The target was a DUF892 family protein from Fulvivirga, or possibly one domain of it: MSKKKTLQDLLEHELRDLYSAETQMLNVLPIMVSKTTDQGIQKTFEAHYKEIKQQKRRLEESCMVLDITPEGHICIAIAGIIQELTNFLKEGAEAEVIDAKLIAQLHRMEHYEIAGYGAILHYARCADADEVADLVMESLEQKKDAADELTKLAEEKINEHIIA

The starting design was a 72-residue minibinder: DDDDDDDDASAATQRLLKELLSAVKSGDFDADDLSEDAILDIIFKLAVRGDLTDEQIELIIEILRAMDERNQ

In silico complex, binder last:
């Protein structure tokens, strides 16, 4: 593996990291939905799933613009968040606690990607890769909105548990 | 080639998931040989490794549902 020498090299590396992250999230989100009976959580996660499909496609488009393949890297960060969820499900918990954990883990994944998309937006602008910067910015704004929705959902579900 | 390997890996994943589903539904596996914890580990490792098809995801959800039914 050659040394990363330029911001262009870093941009390409981070695009591949996010592509793996989005792929892992798309694989795991339906599984997470299957672990809850709460319709509000299900509807929110399903809406985010549709946005993540768009975001993965924008990463493919970005890679096409740069003439690189999007595959070739496994994002360890998202895999770790998935592993933490797996370990939690093995231990078992009450339905409301599982619901809270599902929201928290998706929220962590979104914030990891917000940081990643923010960094590569800057790299793309520095490299004068304007089409990539536009694609990345659209995904970043969706991720920020998704994270805000998860904050509201988490607060709503905690309040329901306390009041009930 | 790498392309051929990816197609073979997806077919192998599909076969594994169908075998897991059959085993969970029939109750033919020994708890010592194949635990729910091990099935969860396999499922989430598959989710990390690469693209899953819609059919493969549906198979995973069926496996999880069948496991929940056994625990009731």
């Amino acid at each position: 593996m050659s040394k990363k020498k330029t911001l262009q090299d870093l941009l390409e590396h981070e695009l591949r990291d996010l592509y793996s992250a989005e792929t892992q999230m798309l694989n795991v989100l339906p599984i997470m939905v299957s672990k809850t009976t709460d319709q509000g959580i299900q509807k929110t996660f399903e809406a985010h799933y549709k946005e993540i499909k768009q975001q993965k496609r924008r990463l493919e488009e970005s890679c096409m613009v740069l003439d690189i393949t999007p595959e070739g890297h496994i994002c360890i960060a998202i895999a770790g968040i998935i592993q933490e969820l797996t370990n939690f499900l093995k231990e078992g918990a009450e339905a409301e606690v599982i619901d809270a954990k599902l929201i928290a883990q998706l929220h962590r994944m979104e914030h990891y990607e917000i940081a990643g998309y923010g960094a590569i937006l800057h790299y793309a602008r520095c490299a004068d890769a304007d089409e990539v910067a536009d694609l990345v910015m659209e995904s970043l704004e969706q991720k920020k909105d998704a994270a805000d929705e998860l904050t509201k959902l988490a607060e709503e579900k905690i309040n329901e548990h306390i009041i009930a | 080639d790498d392309d051929d390997d990816d197609d073979d890996a997806s077919a192998a994943t599909q076969r594994l998931l169908k075998e897991l589903l059959s085993a969970v539904k029939s109750g033919d596996f020994d708890a010592d040989d194949l635990s729910e914890d091990a099935i969860l580990d396999i499922i989430f490792k598959l989710a990390v490794r690469g693209d899953l098809t819609d059919e493969q995801i549906e198979l995973i959800i069926e496996i999880l549902r069948a496991m929940d039914e056994r625990n009731q």

The site lay mainly on the target's helices, where a nonpolar patch of Val28, Pro30, Ile31, Ala79 and Ile82 was flanked by polar residues, including Asn27, Lys35, Lys56 and Lys90. The binder met it with its third and fourth helices and the loop between them. Binder Phe44 and Val48 covered much of the patch, Ile57, Ile60 and Ile61 lay along the stretch from target Pro30 to Ser34, and the binder's backbone hydrogen-bonded to target Asn27. Every structure and effect described here came from computational prediction, and none was measured.

The first round introduced D37L, which lowered the predicted affinity relative to the starting design, the initial parent. Binder Asp37, in the third helix, had rested against target Lys90, and leucine did the same. Since the contact survived, the loss probably reflected the removal of a negative charge beside the lysine. The mutation was dropped.

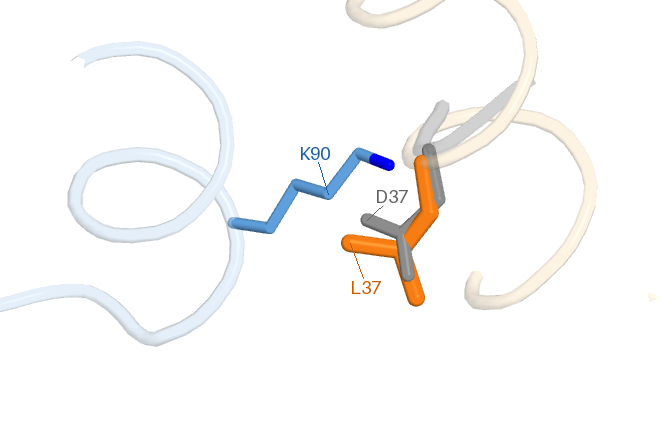
D37L beside target Lys90, with the old side chain in gray, the new one in orange and target residues in blue. In every panel, a dashed line is a polar contact in that particular model; the text follows the consensus of the predictions, so the two can differ.

L64Y produced no net change in modelled binding. In the binder's fourth helix, Leu64 had touched target Lys35. Tyrosine kept that contact and reached target Ile31, while binder Asp68 formed a salt bridge with Lys35. These additions brought no evident benefit, and the parent was retained.

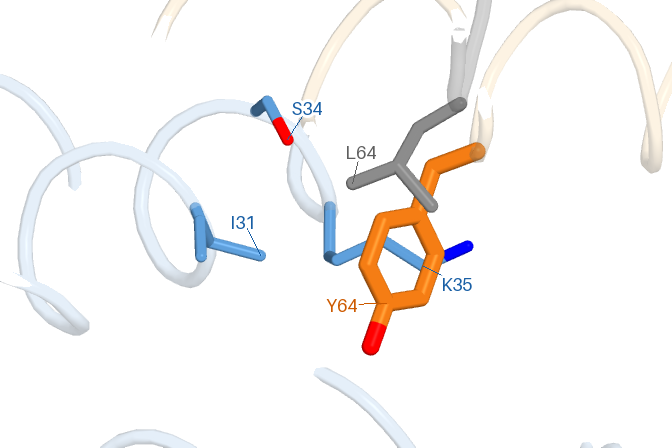
L64Y with target Ile31, Ser34 and Lys35.

For A47N, the computed verdict was far worse. Binder Ala47, in the third helix, had hydrogen-bonded to target Asn27 through its backbone. Asparagine preserved this bond, pressed against Asn27 and added a hydrogen bond to the backbone of target Val28. A plausible explanation is that enclosing an amide in largely nonpolar surroundings cost more in lost hydration than the new bond repaid. Alanine stayed.

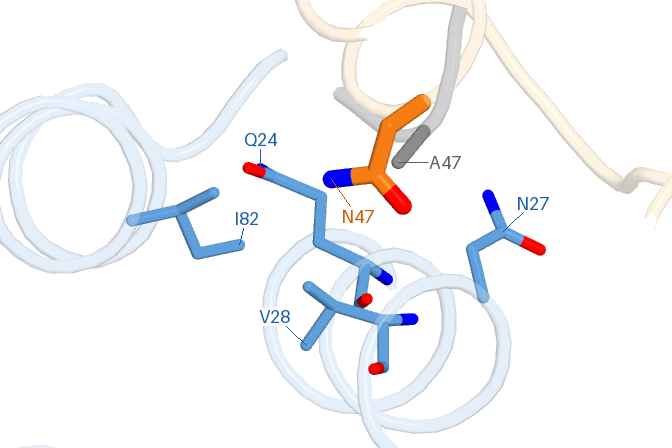
A47N among target Gln24, Asn27, Val28 and Ile82.

With A47K at the same position, the binder was expected to hold the target more loosely. The backbone bond to target Asn27 persisted, and the lysine lay against target Ile31. Elsewhere, binder Val48 reached target Ile74, and the salt bridge to target Lys90 passed from binder Asp41 to Asp37. A charge was probably unwelcome so near the nonpolar patch, and this mutation too was discarded.

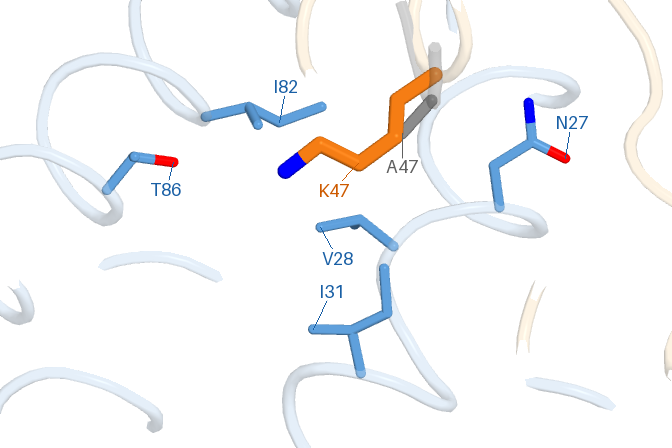
A47K among target Asn27, Val28, Ile31, Ile82 and Thr86.

The model estimated that I61Q left binding essentially unchanged. Binder Ile61, in the fourth helix, had touched target Pro30 and Ser34. Glutamine gave up Ser34 but stayed against Pro30 and hydrogen-bonded to its backbone, while binder Asp41 drew against target Lys90. The polar gain may have balanced the lost packing. The parent kept isoleucine.

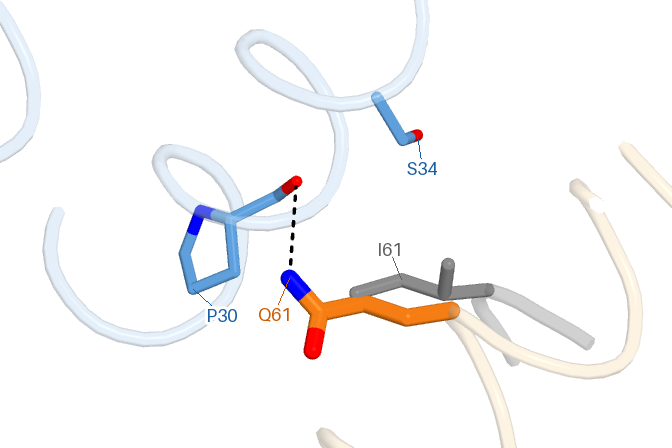
I61Q next to target Pro30 and Ser34.

D68E amounted to a neutral change in the prediction. Binder Asp68, farther along that helix, had only grazed target Lys35, whereas the longer glutamate formed a salt bridge with it. Exposed ion pairs compete with water and often contribute little, which may explain the result. It was not carried forward.

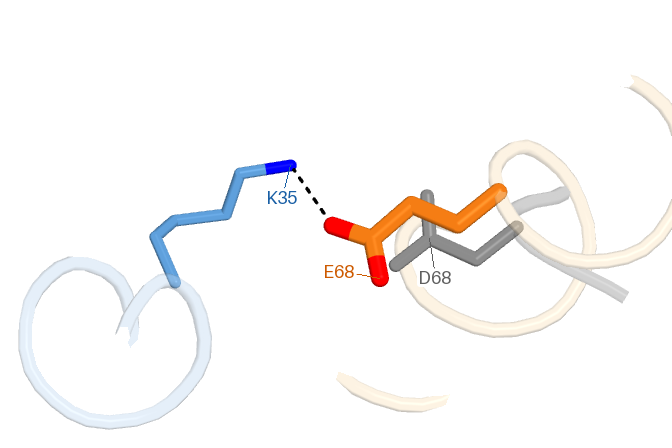
D68E beside target Lys35.

The next round, L52Y, neither raised nor lowered the predicted affinity. In the binder's connecting loop, Leu52 had lain against target Asn27 and hydrogen-bonded to it through the backbone, and tyrosine did both. Binder Asp41 and Asp51 gained contact with target Lys90 and Thr23, respectively, while binder Ile61 lost target Pro30. The ring was apparently accommodated without advantage, so leucine remained.

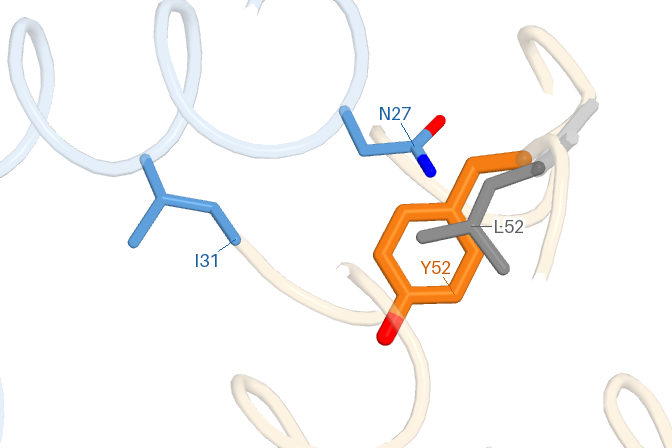
L52Y with target Asn27 and Ile31.

Introduced into the parent, A9R produced no appreciable shift in computed binding. The position lay in the binder's first helix, where neither alanine nor arginine made lasting contact with the target. The added charge was presumably too remote to matter, and the parent stood.

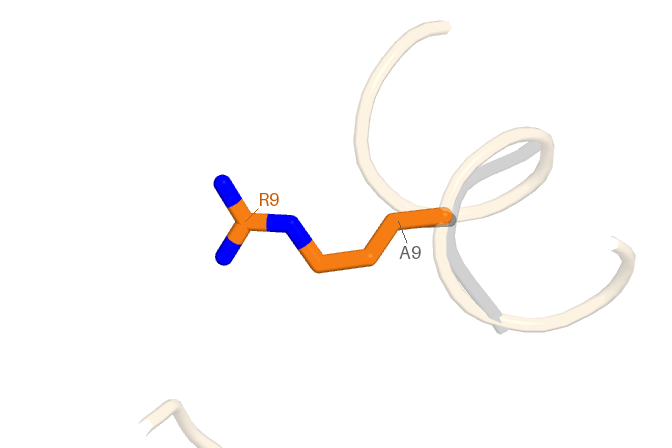
A9R, with no target residue near enough to be drawn.

For V48Y, the prediction was worse binding. Binder Val48, in the third helix, had fitted against target Gln24, Ala79 and Ile82. Tyrosine kept Ala79 and reached Ile74, but lost Gln24 and Ile82. The ring seemed too large for the space that valine filled, and the mutation was rejected.

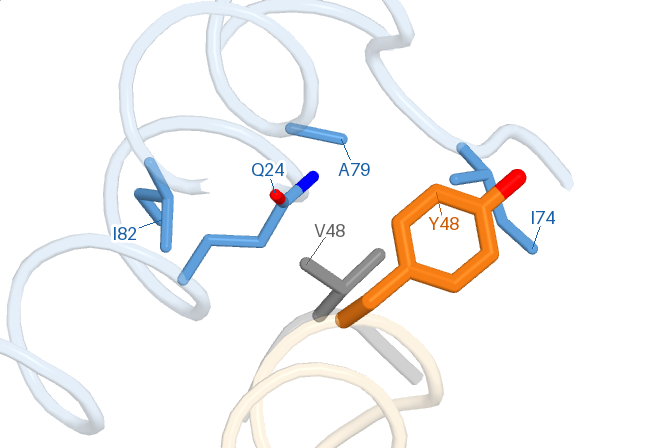
V48Y among target Gln24, Ile74, Ala79 and Ile82.

Carrying I57T, the binder was predicted to attach less tightly. Ile57, in its fourth helix, had rested on target Pro30, which the shorter, more polar threonine scarcely reached. Binder Ala47 gained contact with target Asn27, but this apparently did not make up for the reduced nonpolar cover over the proline ring. Isoleucine was kept.

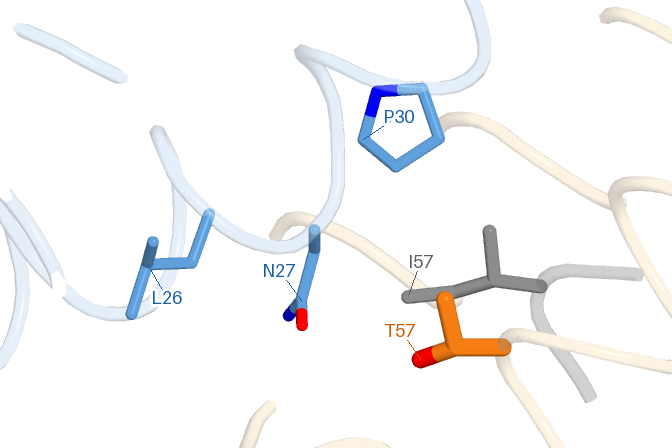
I57T near target Leu26, Asn27 and Pro30.

The model estimated that R49Y boosted binding. Binder Arg49, at the end of the third helix, had no persistent partner on the target. Tyrosine settled against Ile74 in a target loop, and binder Asp51 gained contact with target Thr23. An aromatic ring suits an aliphatic neighbour, although removing the arginine could also have helped. This variant became the parent.

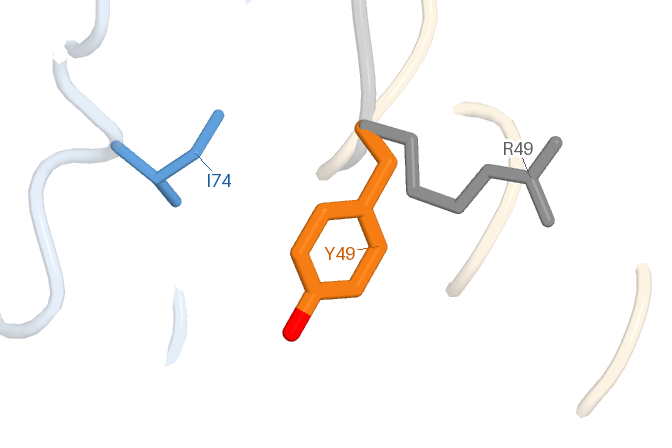
R49Y beside target Ile74.

Against the new parent, Y49L was a neutral change by computation. Leucine lost the tyrosine's contact with target Ile74 and found no other, so that contact alone did not readily explain the preceding gain. Shedding the positive charge, or simply having a more hydrophobic residue here, may have mattered more. Tyrosine was retained.

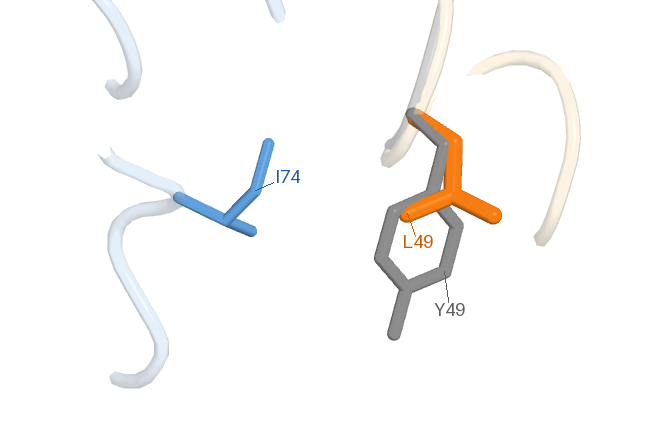
Y49L near target Ile74.

L52V lowered the predicted affinity. Valine still touched target Asn27, but the backbone hydrogen bonds to Asn27 from binder positions 50 and 52 disappeared. Binder Asp51 also lost its contact with target Thr23 and its salt bridge to target Lys56. Unlike leucine and the tolerated tyrosine, valine branches at the beta carbon, which may have distorted the loop. It was set aside.

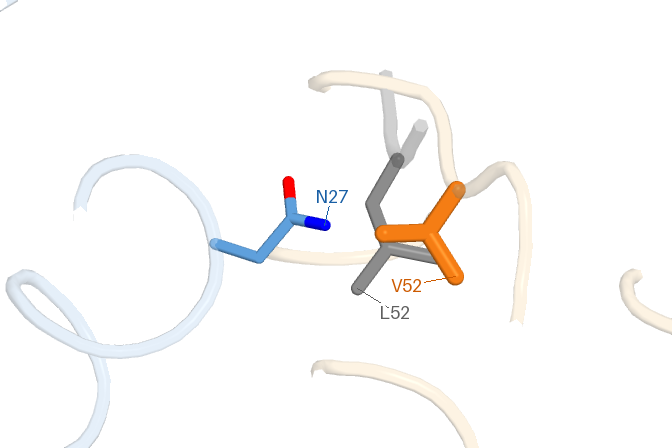
L52V beside target Asn27.

A47V produced a gain in modelled binding. Valine kept the alanine's backbone bond to target Asn27 and added close contact with Asn27 and Val28. Binder Phe44 moved off target Val28 and onto Ala79 and Gln83, while binder Asp37 replaced Asp41 in the salt bridge to target Lys90. Given the results with asparagine and lysine, the position appeared to favor compact, nonpolar bulk. The mutation joined R49Y in the parent.

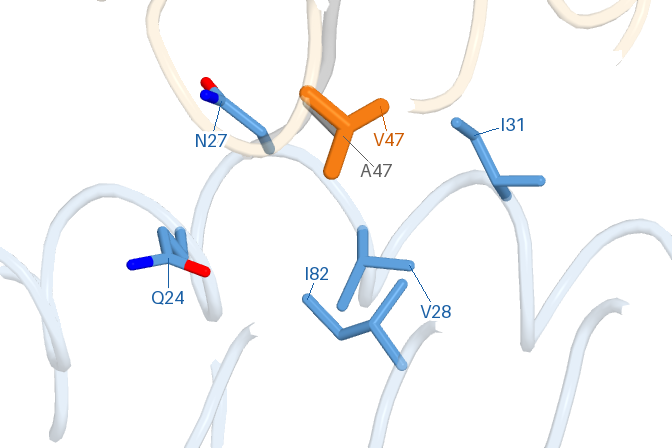
A47V among target Gln24, Asn27, Val28, Ile31 and Ile82.

For D7E, the computed verdict was no real difference. Neither residue engaged the target from this position in the binder's first helix, and the exchange preserved the charge. The parent was unchanged.

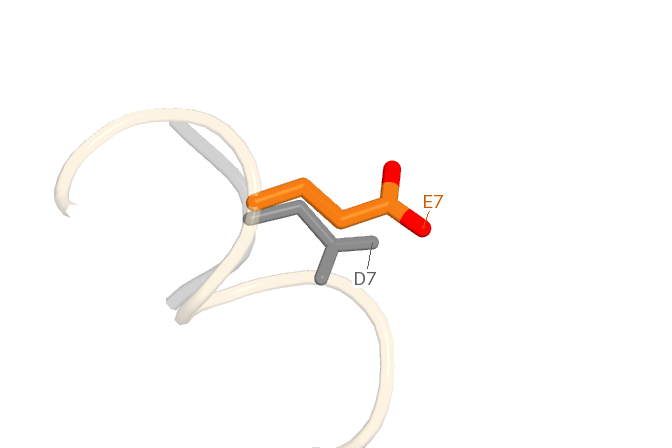
D7E, with no target residue within drawing range.

With K45Q, the binder was expected to bind much as before. Although position 45 belonged to its third helix, neither lysine nor glutamine made sustained contact with the target. Removing a positive charge was thus not a general route to improvement, and the mutation was not kept.

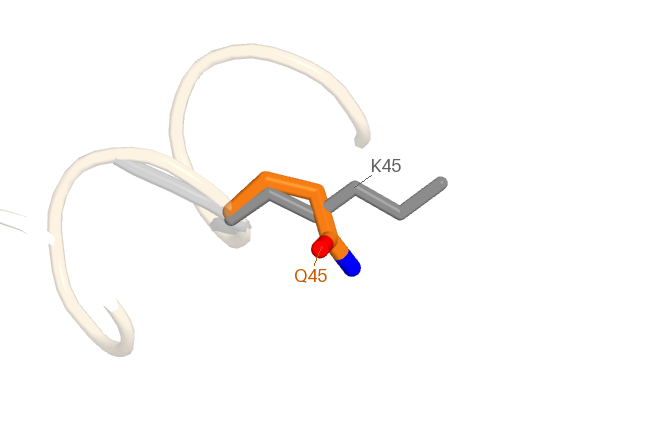
K45Q, with no target residue close enough to show.

The best design overall was A47V + R49Y, predicted to bind far better than the starting design and with a confidently modelled interface. Its sequence was: DDDDDDDDASAATQRLLKELLSAVKSGDFDADDLSEDAILDIIFKLVVYGDLTDEQIELIIEILRAMDERNQ

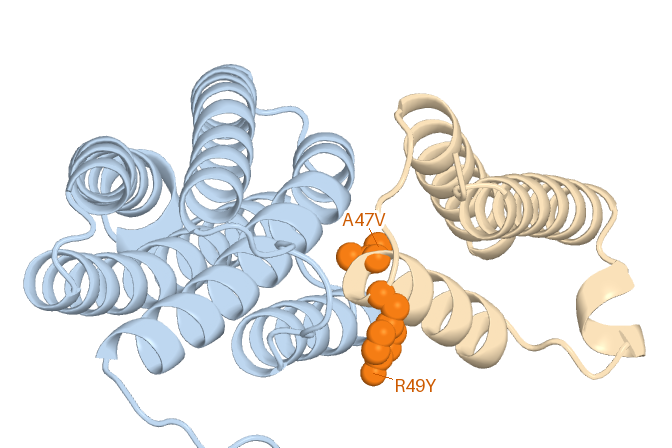
The final complex, with the target in pale blue, the binder in pale orange and the side chains changed by A47V + R49Y as orange spheres.

Taken together, the predictions favored a closely fitted nonpolar face on the binder's third helix. Valine suited position 47, against target Asn27 and Val28, and position 48, against target Gln24 and Ala79. Binder Phe44, never varied, covered target Ala79, Ile82 and Gln83. Position 49, near target Ile74, did better with tyrosine than arginine, and leucine served about as well as tyrosine. On the fourth helix, position 57 preferred isoleucine to threonine over target Pro30, with binder Ile60 and Ile61 extending the surface across target Ile31 and Ser34.

The favored polar features were backbone hydrogen bonds from binder positions 47, 50 and 52 to target Asn27, with leucine or tyrosine at 52, and acidic residues at binder positions 37 and 51, facing target Lys90 and Lys56. The predictions argued against polar or charged side chains at 47, a large ring at 48, beta branching at 52, a small polar residue at 57 and loss of the charge at 37. Extra contacts around target Lys35 and changes away from the interface offered no computed advantage.